Target, a bacterial thioredoxin family protein: MAPKSGAAIQVMGTGCASCHTLLENTQEAVRSLGLNVDVEYVQDMATIAGYGVMSLPALVVHGKVVSTGKVLKPAQIEALLKDGKE

Starting nanobody binder, numbered sequentially along the chain: QVQLQESGGGLVQAGDSLRLSCAASGRISDLPGAGWFRQAPGKEREFVAASERGNEYADSVKGRFTISRNNAKNTVYLQMNSLKPEDTAVYYCVALIRNYDYDDDHPVYYFYWGQGTQVTVSS

Predicted complex (target, then binder):
């Protein structure tokens, strides 16, 4: 089955360089915040299209698309993760 | 801009074949993947087939449907054989496309969807 598990933090991409950079930066941000979650990298069109994502690379947090078409730096991702309720 | 134009839908009998086509036009620098989804009345849209690095199919269509691409024409096809009433749906083409206006240091890809083409299979 190609669809992902619904992990708390997902990076969606085509496997291009910018998509991998976003993945690495997201992993760094998660680690810097001390969050005990894995970042899932989703490449399959069926899954990505099902989320309604319109551009890649994308960052999805708890099933909500929080960024598309950008390679965020770790500090930017940390800010997005903190803005969730704190 | 980029547009996707679907064709090939219609009304057929169970056991028949249809071939759907989807031509992408406009400013396209890269088309790494394309595929087909379908939506039957009263159901959610579901995956049918995709062609990216290889071909992938929903279990319900494996062995009956074949996806292919003509990269020179930016066209994707869905050959649908041994059609069943359960295949009745609106079929949507989807393509993942990069156009020429983007920063090469941060390539961005967009999903484009066709308008849909009706396939009806009577028993």
């Amino acid at each position: 089955m190609a669809p992902k598990s619904g992990a708390a933090i997902q990076v969606m991409g085509t496997g291009c360089a910018s998509c991998h950079t976003l993945l690495e930066n997201t992993q760094e941000a998660v680690r810097s915040l001390g969050l005990n979650v894995d970042v899932e990298y989703v490449q399959d069109m069926a899954t990505i299209a099902g989320y309604g994502v319109m551009s890649l690379p994308a960052l999805v947090v708890h099933g909500k698309v929080v960024s598309t078409g950008k390679v965020l730096k770790p500090a930017q991702i940390e800010a997005l993760l903190k803005d969730g309720k704190e | 801009q980029v547009q996707l134009q679907e064709s090939g839908g219609g009304l057929v009998q169970a056991g028949d074949s249809l071939r759907l086509s989807c031509a992408a036009s406009g400013r396209i620098s890269d088309l790494p993947g394309a595929g087909w989804f379908r939506q039957a009345p009263g159901k959610e849209r579901e995956f049918v087939a995709a062609s990216e690095r290889g071909n992938e199919y929903a279990d319900s269509v494996k062995g009956r449907f074949t996806i292919s691409r003509n990269n020179a024409k930016n066209t994707v096809y869905l050959q649908m054989n041994s059609l069943k009433p359960e295949d009745t749906a609106v079929y949507y083409c989807v393509a993942l496309i990069r156009n020429y206006d983007y920063d090469d240091d941060h390539p961005v890809y967009y999903f484009y969807w066709g308008q849909g083409t009706q396939v009806t299979v009577s028993s």

All structures here were computer models, and the binding outcomes were predicted from them rather than measured.

## Round 1: G33T and F111Y

G33T in CDR1 and F111Y in CDR3 were together predicted to be harmful. The binder's G33 had only grazed target M45, whereas threonine packed against it, as did framework residue F37. Y111 kept the phenylalanine's backbone hydrogen bond with target M54 and its packing on M45, I48, M54 and L56, but lost V53. Either mutation could have been responsible, and the starting design remained the baseline.

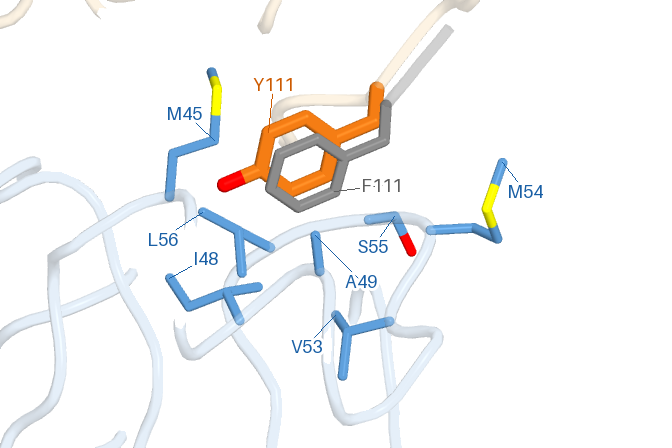
F111Y beside target M45, I48, V53, M54 and L56, with the old side chain gray, the new one orange and target residues blue. The close-ups each come from a single predicted structure, whose polar contacts are dashed; the description keeps to bonds found in a majority of the models.

## Round 2: L96T, H106L and Y110R

With L96T, H106L and Y110R, all in CDR3, the modelled interface deteriorated sharply. In the baseline, L96 had rested on target T14 and L56, H106 on V71, and Y110 on S55. The variant had no reliable docked position, so its contacts were unknown. Shrinking a leucine to a polar threonine may have removed useful hydrophobic packing.

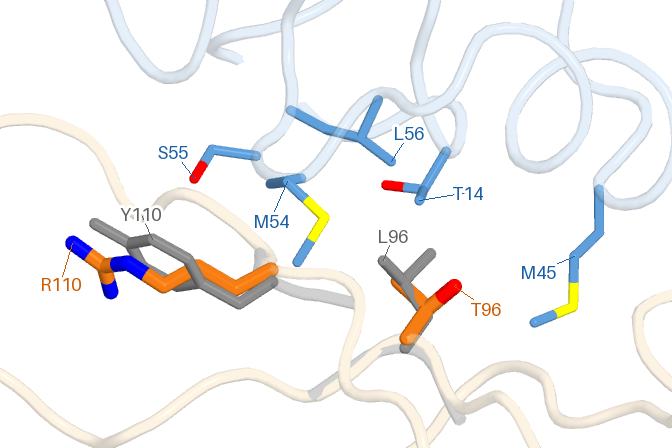
L96T and Y110R with target T14, S55 and L56.

## Round 3: G33A, H106F and V108F

The combination of G33A, H106F and V108F came out far behind in the prediction. The binder's V108 had lain against target G69, and H106 against V71. Packing on a glycine means approaching the backbone closely, so phenylalanine may have been too bulky at 108, but the complex was too uncertain to show this.

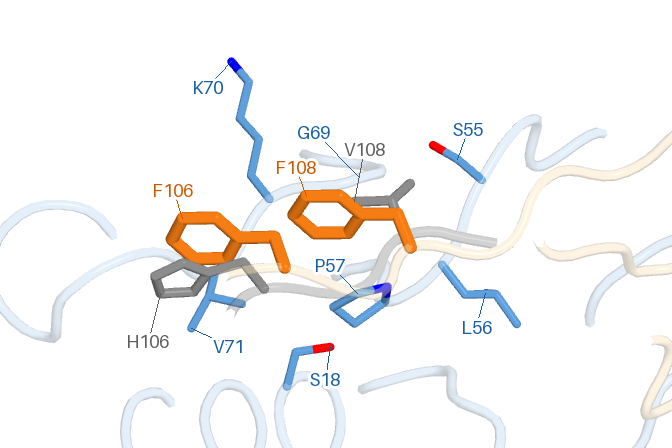
V108F and H106F near target G69, K70 and V71.

## Round 4: G33R and A34N

Two CDR1 mutations, G33R and A34N, were expected to reduce affinity. Arginine reached target T14, packing on it and hydrogen bonding to its backbone, while N34 only brushed target M45, as alanine had. Elsewhere, the binder's P107 stopped packing on target S18. The added hydrogen bond apparently did not make up for the pair's costs.

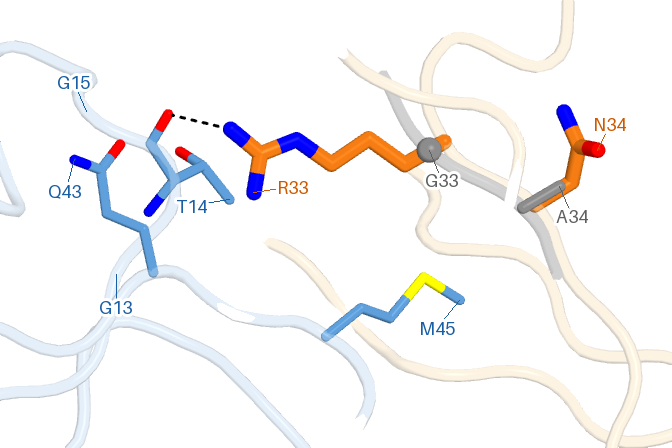
G33R and A34N near target T14, Q43 and M45.

## Round 5: G33V and P107N

G33V with P107N was predicted to be very harmful, and no trustworthy binding arrangement emerged. The binder's P107 had packed on target S18, in a helix, and hydrogen bonded to it through the backbone. Proline restricts a loop's shape while glycine allows unusual backbone angles, so either replacement could have disturbed its loop.

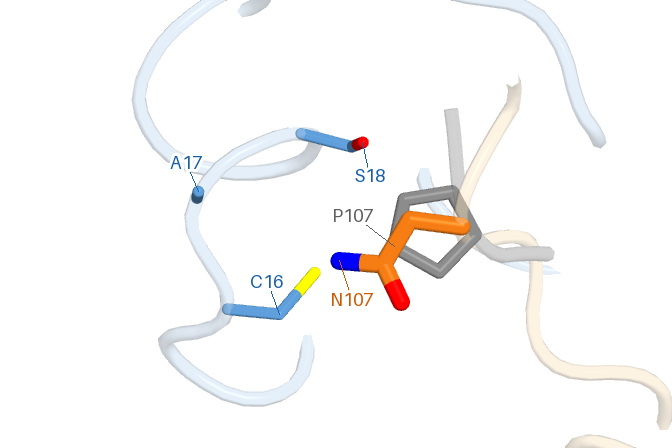
P107N beside target C16, A17 and S18.

## Round 6: A34Y, L96F and V108Y

After A34Y, L96F and V108Y, the modelled interface deteriorated severely. Each put an aromatic ring in place of a smaller binder side chain: A34 near target M45, L96 on T14 and L56, and V108 on G69. Crowding was a plausible cause, though the variant could not be placed on the target with confidence.

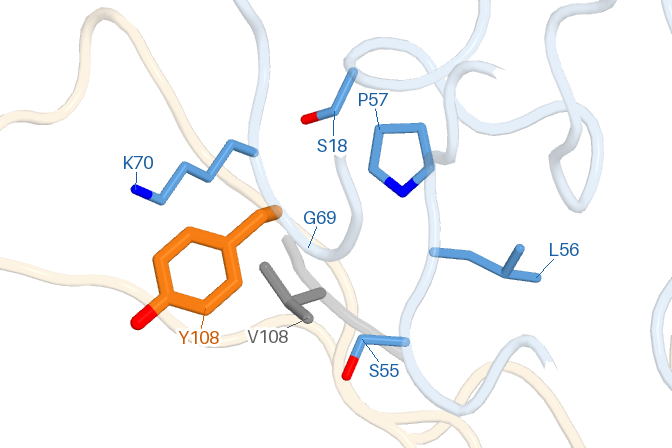
V108Y near target S55, P57 and G69.

## Round 7: Y110N and F111Y

The CDR3 pair Y110N and F111Y came out ahead in the prediction and became the baseline. Where Y110 had simply packed on target S55, asparagine hydrogen bonded to it, a natural match for an exposed serine. Y111 behaved as in round 1, losing target V53 but keeping its other contacts, and the binder's F37 and A50 gained packing on target M45. Since F111Y had also appeared in a losing pair, N110 was a tempting explanation, but it was never tested alone.

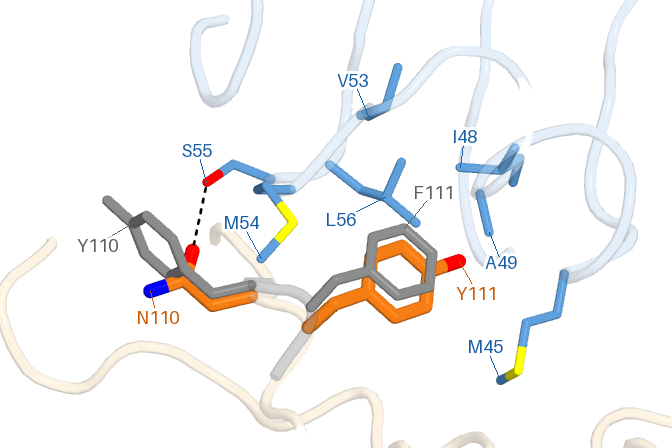
F111Y and Y110N with target M45, I48, M54, S55 and L56.

## Round 8: A34S, G35T and N110T

A34S, G35T and N110T were expected to reduce affinity greatly, and the model settled on no dependable complex. The binder's A34 and G35 had both sat at the fringe of target M45. Threonine is shorter than asparagine and might have missed the hydrogen bond from 110 to target S55, or the larger CDR1 residues might have fitted poorly.

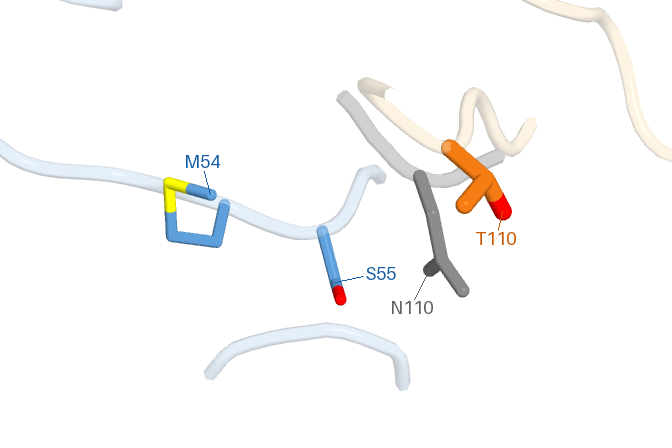
N110T, laid onto the earlier design's pose, beside target M54 and S55.

## Round 9: R53Q and P107I

R53Q in CDR2 and P107I in CDR3 came out behind in the prediction. Arginine's faint contact with target Q43 disappeared with glutamine. I107 kept the backbone hydrogen bond to target S18 but lost the proline's packing there, suggesting that the compact ring offered a fit that hydrophobicity alone could not supply.

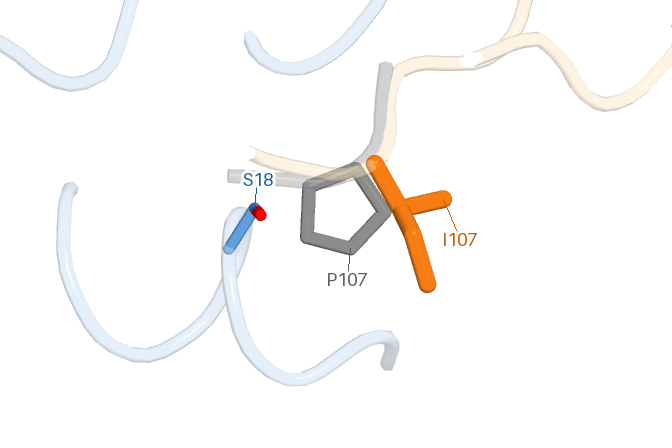
P107I next to target S18.

## Round 10: A34L and Y109M

The prediction put A34L with Y109M far behind the baseline, without a credible docked structure. The binder's Y109 had packed on target T14 and C16 while pairing backbone to backbone with L56. Flexible methionine may have been a poor substitute for that flat ring, although leucine at 34, near target M45, could also have been to blame.

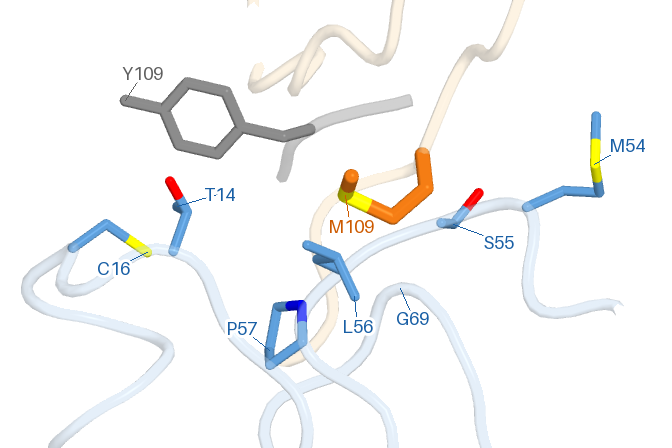
Y109M, laid onto the earlier design's pose, with target T14, C16 and L56.

## Round 11: E56S and Y100P

E56S in CDR2 and Y100P in CDR3 were predicted to be helpful, and both were carried forward. Neither position touched the target consistently before or after. The binder's P107 gained packing on target A17, while H106 lost V71.

These contacts did not really explain the gain. Binder E56 had been near the like-charged target D44 in the starting model, so removing its charge may have eased repulsion, and proline may have stiffened CDR3.

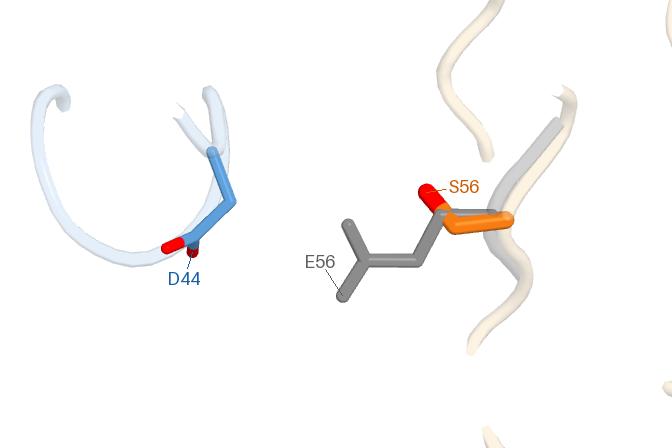
E56S and target D44.

## Round 12: V94G and Y109I

The modelled interface deteriorated greatly with V94G and Y109I, both in CDR3. Glycine gave up most of valine's contact with target M45. I109 retained the packing on target T14 and C16 and the backbone bond with L56, but the binder's P107 lost C16 and A17, and Y111 traded L56 for A49. Although binder L96 gained contact with M45, the pattern suggested that smaller side chains had let the loop shift unfavorably.

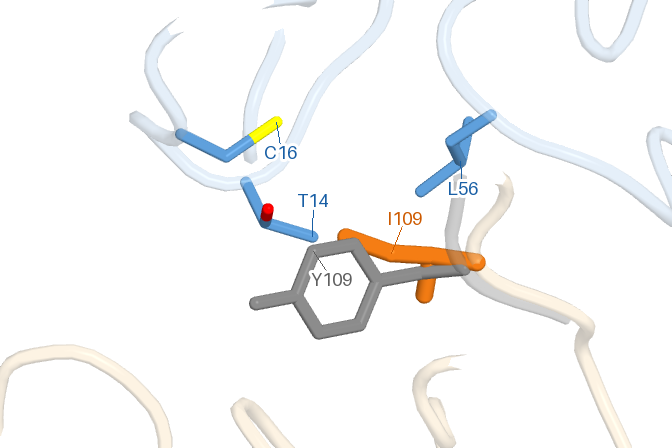
Y109I with target T14, C16 and L56.

## Round 13: A50L, Y109H and N110Y

A50L, Y109H and N110Y were predicted to be strongly harmful, leaving the binder's placement unresolved. A50 in CDR2 had already packed on target M45, so leucine may have lacked room. Histidine put a smaller, more polar ring where Y109 had met target T14 and C16, and N110Y removed the asparagine that bonded to target S55.

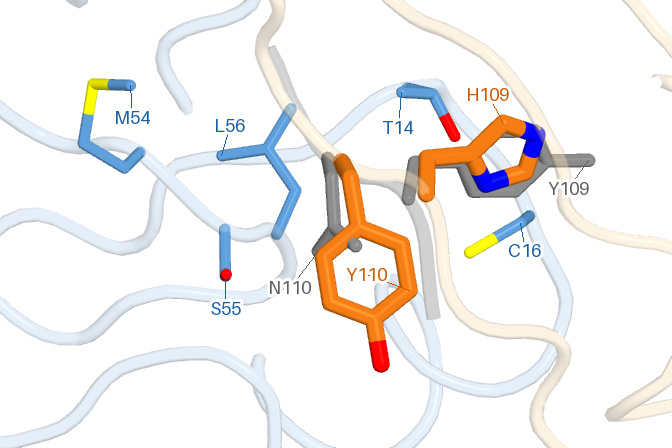
Y109H and N110Y, laid onto the earlier design's pose, with target T14, C16, S55 and L56.

## Round 14: A34V, Y102W and Y109L

A large drop in affinity was expected from A34V, Y102W and Y109L. The binder's A34 and Y102 had only skimmed target M45 and G69, respectively, so the ring of Y109 on T14 and C16 was the most substantial contact altered. With no convincing complex to inspect, the cause stayed open.

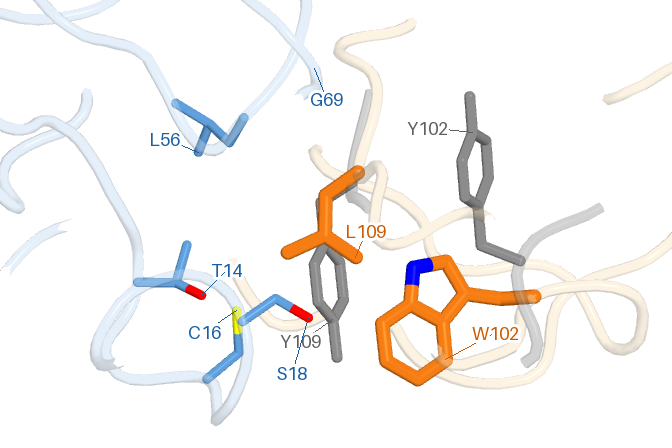
Y109L and Y102W near target T14, C16, L56 and G69.

## Round 15: R53Y and H106R

R53Y together with H106R came out behind in the prediction. Tyrosine replaced a marginal contact with hydrogen bonds to target Q43 and the backbone of T14. R106, like histidine, scarcely reached target S18, and the binder's P107 lost A17. As in round 4, new bonding toward T14 accompanied a worse outcome, perhaps because polar groups must shed water to form such bonds.

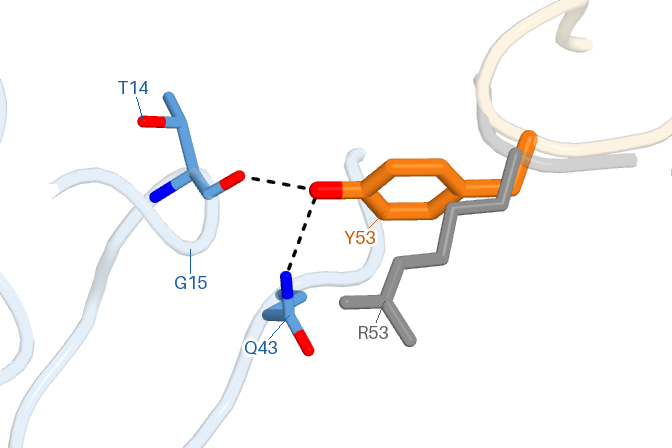
R53Y with target T14, G15 and Q43.

## Round 16: V108F and Y109T

With V108F and Y109T, the modelled interface deteriorated drastically and the docking became uncertain. The pair added bulk where the binder's V108 had met target G69 and removed it where Y109 had covered T14 and C16. Either could have spoiled the fit beside the backbone pairing with target L56.

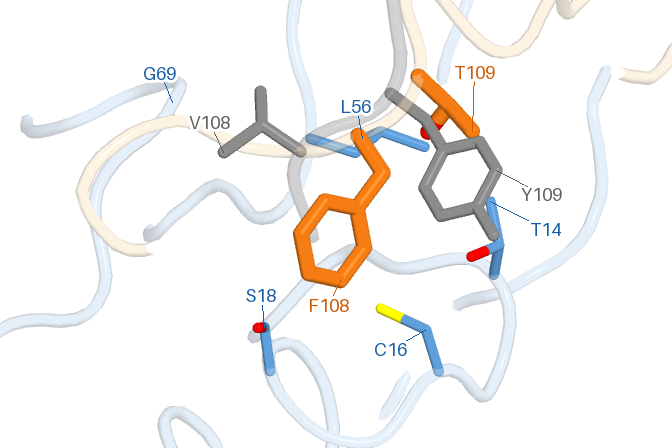
Y109T and V108F near target T14, C16, L56 and G69.

## Round 17: E52K, H106L and Y111I

E52K, H106L and Y111I were expected to reduce affinity. In CDR2, E52 had packed on target D44 and M45 and hydrogen bonded to the M45 backbone. Lysine left that site and bonded to target Q43 and the T14 backbone instead. L106 gained packing on target S18.

I111 kept the backbone bond with target M54 and picked up V53, but lost M45, I48 and L56, perhaps being too short to span the patch. The binder's F37 moved from target M45 to A46, L96 gained M45, and P107 lost A17.

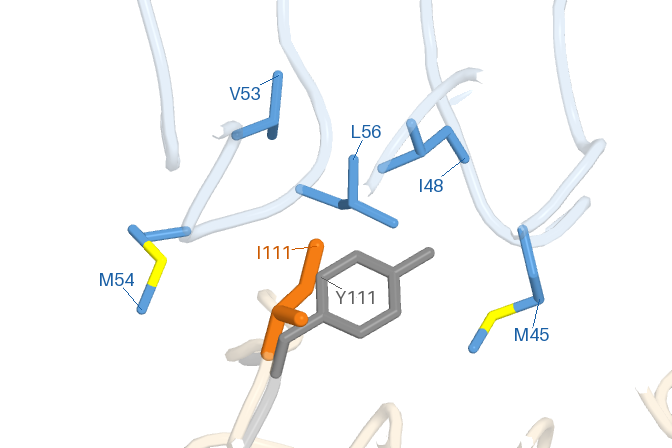
Y111I with target M45, I48, V53, M54 and L56.

## Round 18: E52D, D103P and Y111M

The modelled interface improved with E52D, D103P and Y111M, and all three were kept. D52 preserved the packing and backbone hydrogen bond at target M45 while withdrawing from D44, possibly easing repulsion between the acids. Position 103 made no lasting target contact as either residue.

M111 held on to target M45, I48 and M54, including the backbone bond, and exchanged L56 for A49. Its long, flexible side chain plausibly suited this hydrophobic surface. The binder's P32, R53 and L96 gained packing on target T14, Q43 and M45, respectively, while F37 lost M45 and P107 lost A17. No single mutation could be credited.

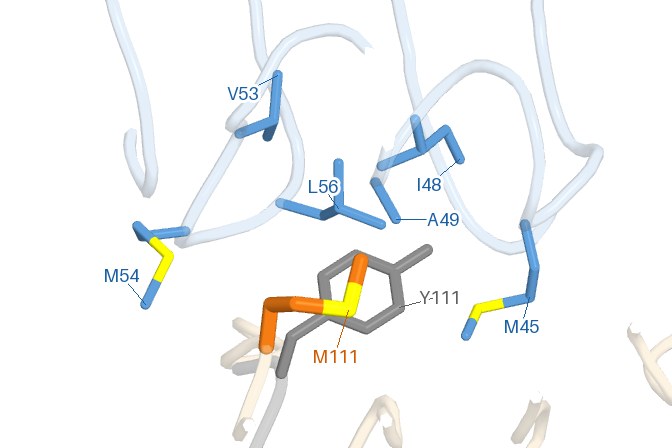
Y111M with target M45, I48, A49, M54 and L56.

## What the predictions favor

The best design came from round 18 and carried E52D, E56S, Y100P, D103P, Y110N and F111M relative to the start. It came out far ahead of the starting design in the prediction, with a confidently modelled interface.

Final sequence: QVQLQESGGGLVQAGDSLRLSCAASGRISDLPGAGWFRQAPGKEREFVAASDRGNSYADSVKGRFTISRNNAKNTVYLQMNSLKPEDTAVYYCVALIRNPDYPDDHPVYNMYWGQGTQVTVSS

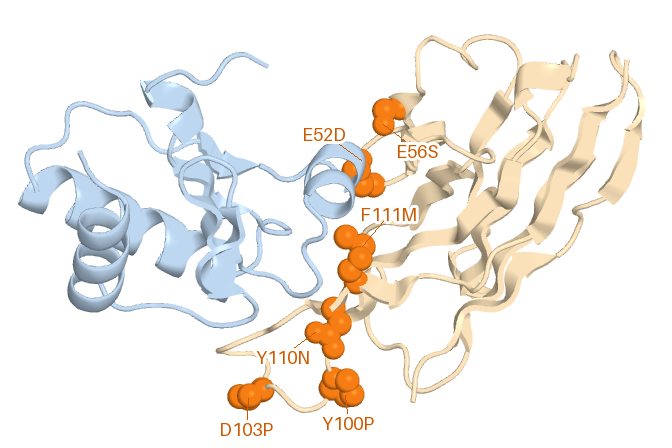
The final complex, with the target pale blue, the binder pale orange and the side chains that differ from the start as orange spheres.

The predictions favored a CDR3 that paired its backbone with the target's loop, binder 109 with L56 and binder 111 with M54. Along that stretch they favored proline at 107 against target C16 and S18, compact valine at 108 against G69, tyrosine at 109 over T14 and C16, and asparagine at 110 bonding to S55.

The target helix bearing M45, A46, I48 and A49 called for hydrophobic cover, supplied by binder V94, L96 and M111 and by framework F37, F47 and W113. At its edge, the best design used a short acid at binder 52 to bond with the M45 backbone, and a neutral residue at 56.

Because mutations always came in groups, the cautions are inferences. The predictions argued against replacing binder Y109 or P107, putting aromatics at 108, enlarging G33 or A34, or giving up packing on target M45. Extra hydrogen bonds toward target T14 and Q43 never came with a predicted gain.